# A nanobody against 7,8-dihydroneopterin aldolase

The target is 7,8-dihydroneopterin aldolase from Alteromonadaceae, an enzyme of folate biosynthesis. The site comprises a helical surface, its adjoining loops and the C-terminal tail of the chain shown.

Target sequence: MDKIHIEGLEVFALIGVYDWEREHQQRLIVDVELCADLSMAAQTDNVDNTLNYAQIAQGIKDFAAKSQFKLIEALASHMVDWLLQSFPMLKKVRLKLSKPDILANAKNVAVEFTKEQTL

Starting nanobody (VHH): QLQLVESGGGLVQAGGSMRLSCAASGSIIDDTVGWHRQAPGKQRELVAAINSKGTTVDDSVKGRFTISRDNTKNTVYLQMNSLKVEDTAVYYCARLVFIDLSLKRYWGQGTQVTVSS

Residues are numbered sequentially along each chain, not by an antibody scheme. All structures, and all gains, losses and neutral effects, are computational estimates rather than measurements. Each candidate is made from the current lead and compared with it, beginning with the starting nanobody.

## CDR3 along the helices and tail

The first candidate carries S102R in CDR3 and is predicted to improve binding. Serine only grazes target H78, whereas arginine lies against both H78 and F69. Its length and flat guanidinium group probably suit these aromatic rings. Nearby, the hydrogen bond to the backbone of target T118 passes from binder R105 to binder H36. S102R is carried forward.

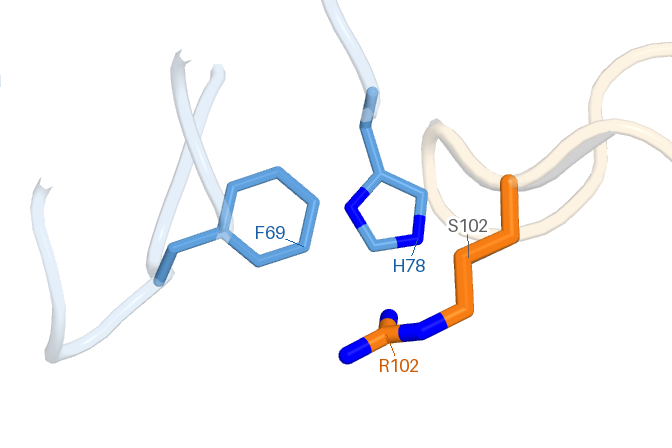
S102R beside target F69 and H78, with the old side chain gray, the new one orange and target residues blue. Throughout, dashed lines are the polar contacts of just the one model drawn; the text counts only contacts that most of the models share.

With R105F, further along CDR3, computed binding goes down sharply. In the current lead, arginine makes only glancing contact with target T118 and L119, yet the phenylalanine variant cannot be placed reliably on the target. Such light contacts do not explain so large a loss, and R105 stays.

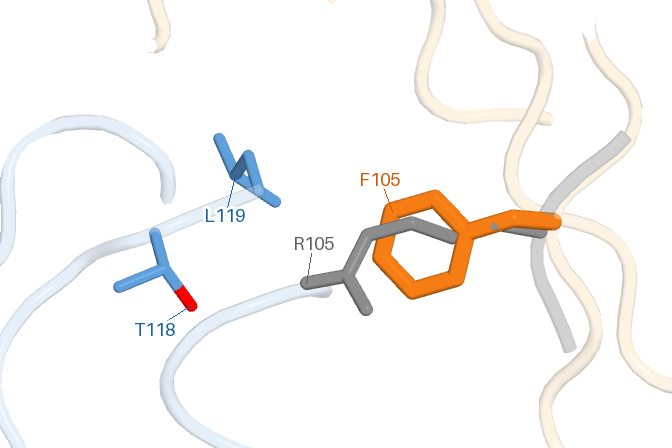
R105F, laid onto the earlier design's pose, with target T118 and L119.

The CDR3 mutation L103N is predicted to impair binding. Like leucine, asparagine rests against target Q85, and it adds a hydrogen bond to the backbone of target D81. Other hydrogen bonds appear too, but binder F98 loses target D81, binder R102 loses target F69, and binder H36 loses its bond to the tail. The new polar contacts may not repay the cost of stripping water from an amide.

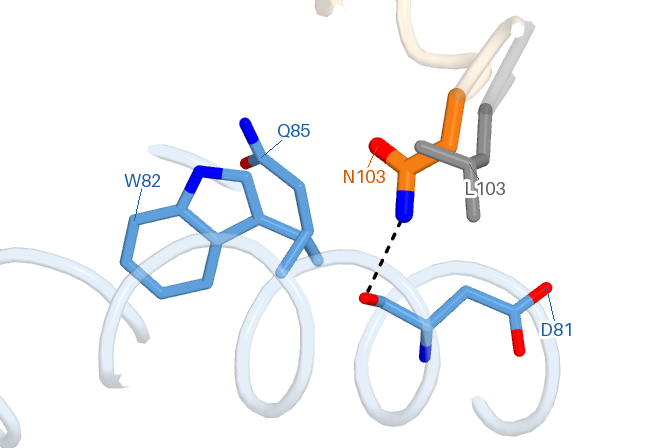
L103N with target D81, W82 and Q85.

For L96A, near the start of CDR3, the predicted effect is positive. Leucine lies against target Q85 and L119; alanine keeps the L119 contact and hydrogen-bonds to Q85 through its own backbone. Binder L46 now reaches target Q117 and T118, and binder T56 bonds to target K91. Removing bulk seems to let the surfaces settle together. L96A joins the current lead.

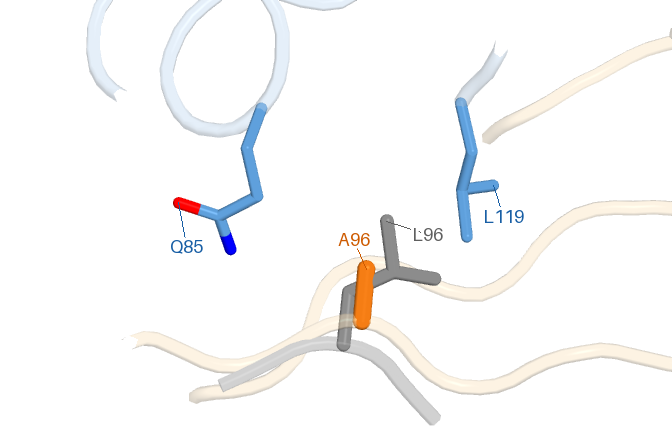
L96A with target Q85 and L119.

The candidate with R105M in CDR3 is much less likely to bind, by the model. Arginine now hydrogen-bonds to target T118 and leans on L119, while methionine yields no dependable arrangement of the complex. Methionine and phenylalanine both lack arginine's charge and side-chain hydrogen-bond donors, which suggests that these matter beside the tail.

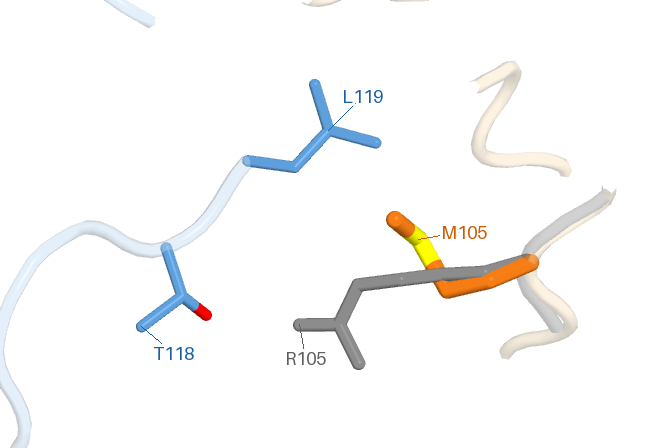
R105M, laid onto the earlier design's pose, with target T118 and L119.

When L103N is made in the lead that carries A96, computed binding falls steeply. Asparagine again bonds to the backbone of target D81, and it contacts both D81 and Q85. However, binder N51 and F98 lose interactions with Q85, and binder A96 parts from target L119. In both backgrounds, an added hydrogen bond comes with losses elsewhere, and leucine is retained.

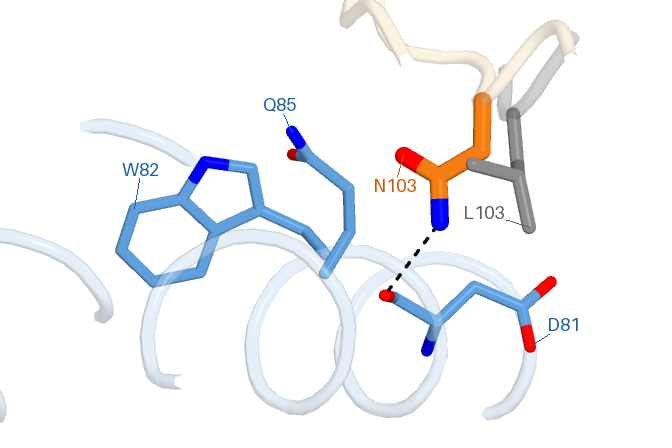
L103N beside target D81, W82 and Q85.

## CDR2 and the loop around target P88

I50L in CDR2 leaves predicted binding about the same. Either isomer only brushes target P88, so moving the side-chain branch has little at the interface to act on. The current lead keeps isoleucine.

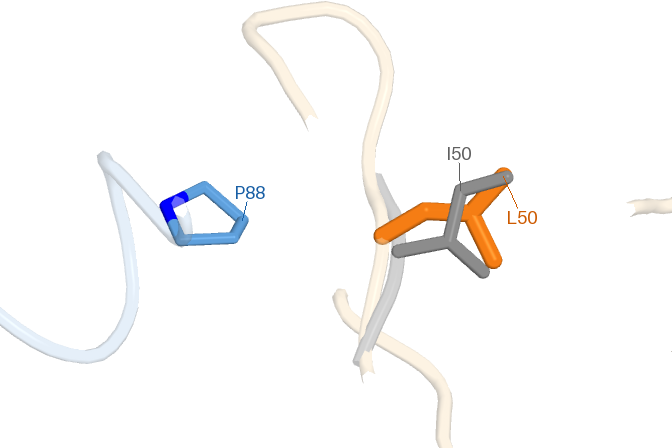
I50L with target P88.

For T55K, also in CDR2, the predicted effect is neutral. Threonine and lysine both sit at the fringe of target P88 and M89, and the new charge finds no partner. Binder T56 loses a hydrogen bond to the P88 backbone at no evident cost. The mutation is not kept.

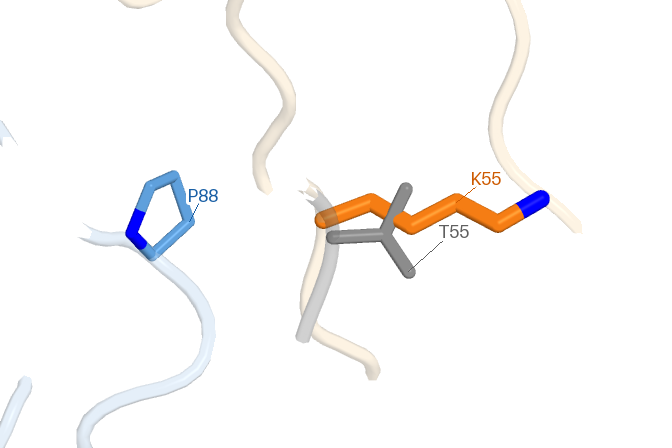
T55K with target P88.

N51F, in the same loop, is predicted to impair binding severely. Asparagine hydrogen-bonds to the backbone of target Q85 and S86 while resting against P88. With phenylalanine, the model finds no convincing placement for the nanobody. The ring cannot supply those bonds and is probably too large for the space, so N51 remains.

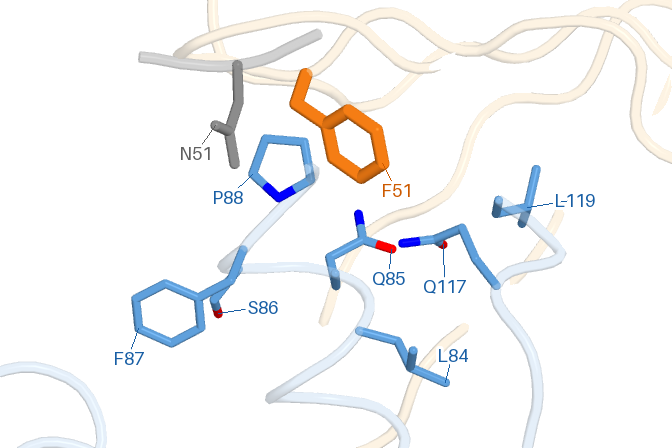
N51F with target residues L84 to P88, Q117 and L119.

## The patch around target F63 and F69

With L101F in CDR3, computed binding holds roughly steady. Both side chains cover target F63, K66, S67 and F69, although binder R102 loses its F69 contact in the variant. The patch appears to accept either an aliphatic or an aromatic partner. Leucine stays in the current lead.

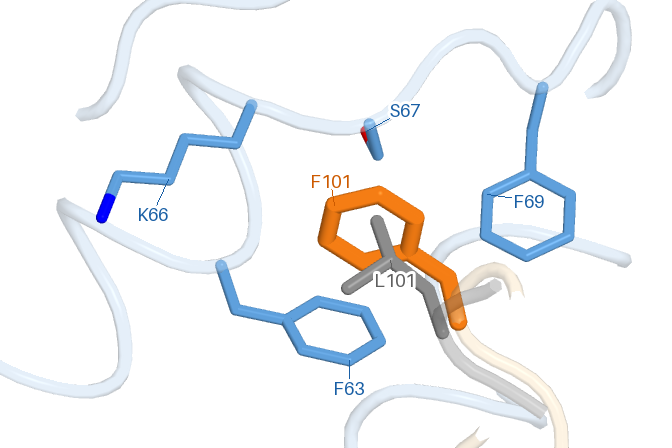
L101F with target F63, K66, S67 and F69.

## The surface facing target L119

The CDR1 mutation G34V makes the nanobody less likely to bind, by the model. Valine presses against target L119, which glycine scarcely meets, and binder R105 gains a bond to the backbone of target T118. In exchange, binder T32 loses its packing against target Q85, and binder L46 loses target Q117 and T118. The added bulk may displace the tail, and glycine is kept.

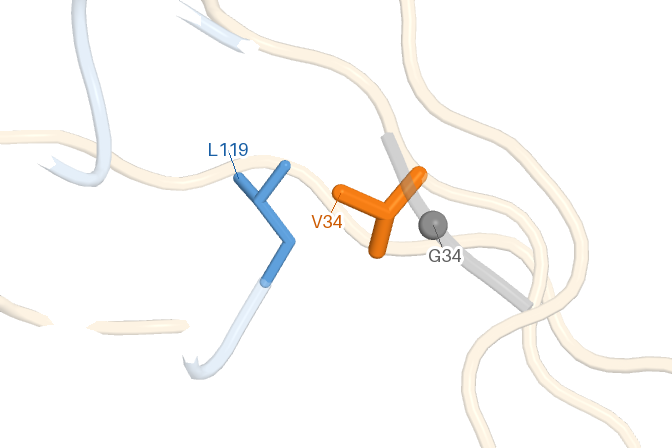
G34V with target L119.

A96K in CDR3 has a strongly negative predicted effect. Lysine preserves the backbone hydrogen bond to target Q85, lies against Q85 and L119, and bonds to the T118 backbone. Yet binder L46 loses target Q117 and T118, and binder T56 loses its bond to target P88. Crowding, perhaps compounded by partial burial of a charge, seems to outweigh the local gains.

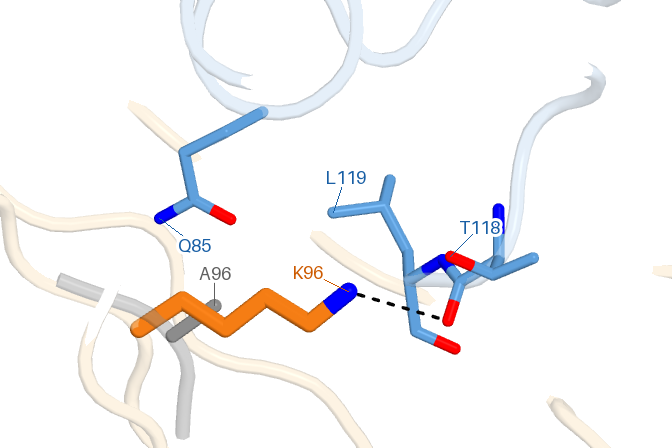
A96K with target Q85, T118 and L119.

With A94T, at the base of CDR3, computed binding goes down. Alanine just reaches target L119, while threonine has no lasting target contact. Binder T32 loses a hydrogen bond to target Q85, and binder L46 again loses target Q117 and T118. The effect looks indirect, possibly because the branched side chain disturbs its neighbours. Both A94 and A96 are retained.

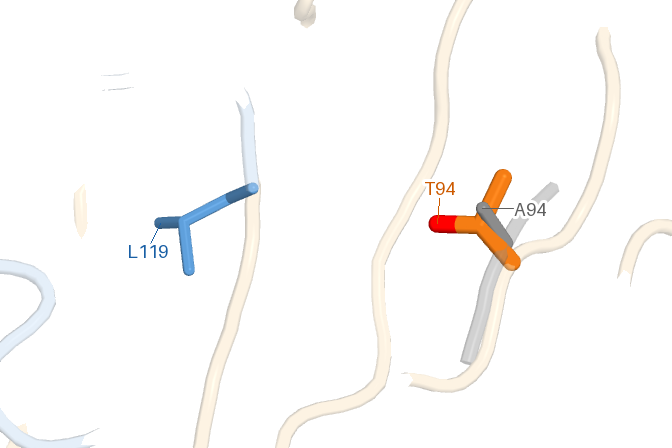
A94T with target L119.

## CDR2 beside target K91

T56L in CDR2 is predicted to leave binding essentially unchanged. Threonine hydrogen-bonds to target K91 and the P88 backbone; leucine instead nestles against P88, K91 and Q117. Target K91 gains a salt bridge with binder D59, but loses its bond to the backbone of binder V57 and comes near the like charge of binder K62. These changes plausibly cancel, and threonine stays.

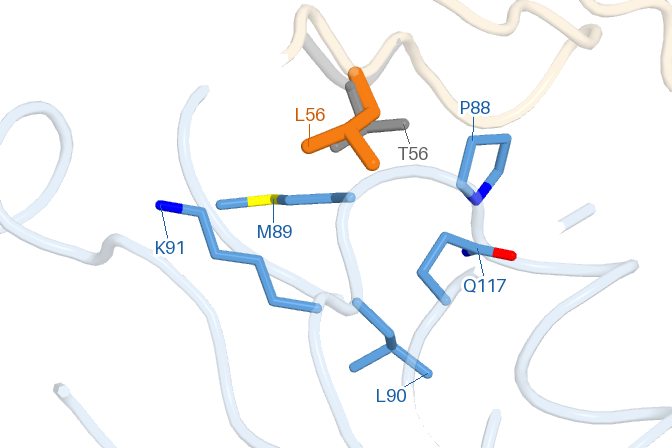
T56L with target P88, M89, L90, K91 and Q117.

## CDR3 around target W82 and Q85

For V97A in CDR3, the predicted effect is negative. Valine only skims target Q85, and alanine makes no persistent contact. However, binder A96 loses its bond to Q85, binder F98 leaves target F63, and a salt bridge between binder K62 and target D37 disappears. Valine, which is kept, may support the loop's shape.

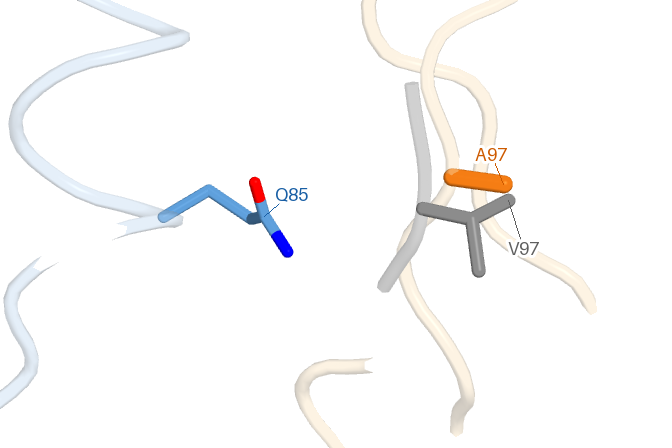
V97A with target Q85.

At the next position, F98M makes computed binding go up. Phenylalanine contacts target F63, D81, W82 and Q85, whereas methionine keeps only W82 and Q85. Binder T56 also loses its bond to the backbone of target P88. The contacts alone do not explain the gain, though a flexible chain may fit more easily than a rigid ring. F98M enters the current lead.

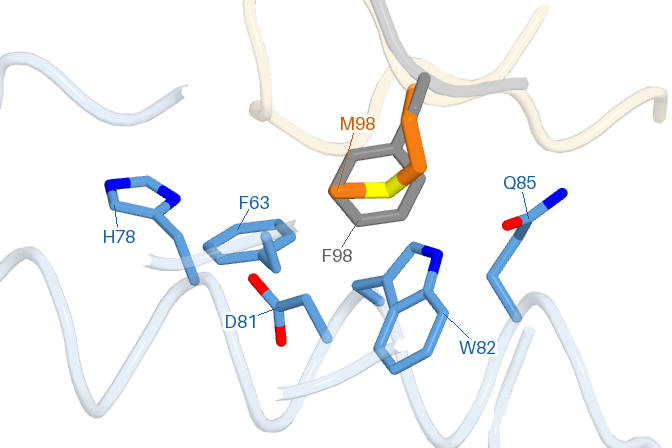
F98M with target F63, H78, D81, W82 and Q85.

The candidate with A96Y in CDR3 is far less likely to bind, by the model. Tyrosine contacts target L119 and bonds to its backbone, but alanine's backbone bond to target Q85 is gone. Binder T32 loses L119 and binder M98 loses Q85, although binder T56 regains its bond to target P88. As with leucine and lysine, excess bulk is the likely cause, and alanine stays.

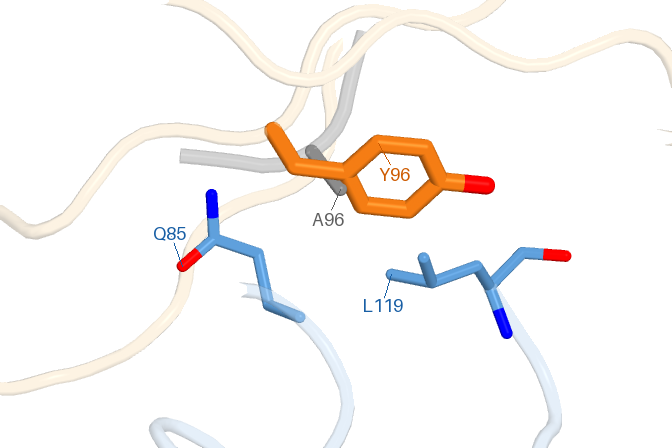
A96Y with target Q85 and L119.

## The whole interface

The best design overall is S102R/L96A/F98M. It is predicted to bind far better than the starting nanobody, and its interface is modelled with confidence.

Final sequence: QLQLVESGGGLVQAGGSMRLSCAASGSIIDDTVGWHRQAPGKQRELVAAINSKGTTVDDSVKGRFTISRDNTKNTVYLQMNSLKVEDTAVYYCARAVMIDLRLKRYWGQGTQVTVSS

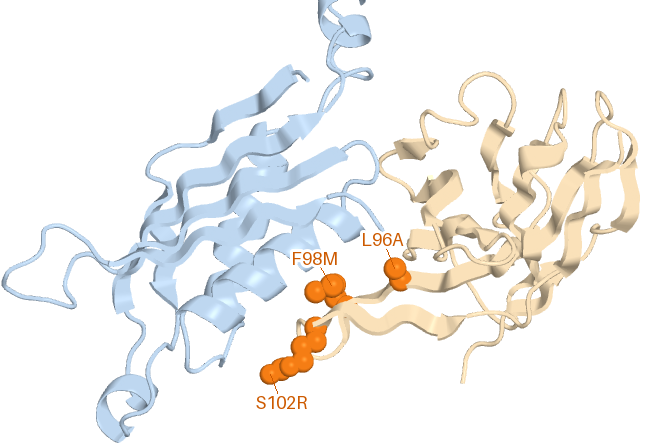
The final complex, with the target pale blue, the binder pale orange and the side chains changed by S102R/L96A/F98M as orange spheres.

The predictions favor a binder that holds target Q85 and the tail together. Binder T32 and N51 supply compact polar side chains for hydrogen bonds around Q85, while H36, L46, A49 and R105 meet the tail. Across the target's helices and F69, the model prefers flexible methionine at binder position 98, a hydrophobic residue at 101, the reach of arginine at 102 and leucine at 103, with valine at 97 as a probable support.

Near target L119, the predictions favor small residues: binder G34, A94 and A96. Binder positions 50, 55 and 56 tolerate the substitutions tried without predicted benefit. The changes to avoid, by the model, are added bulk at 34, 94 or 96, an aromatic ring at 51, a hydrophobic replacement for R105 and asparagine at 103, even when the new side chain makes more contacts of its own.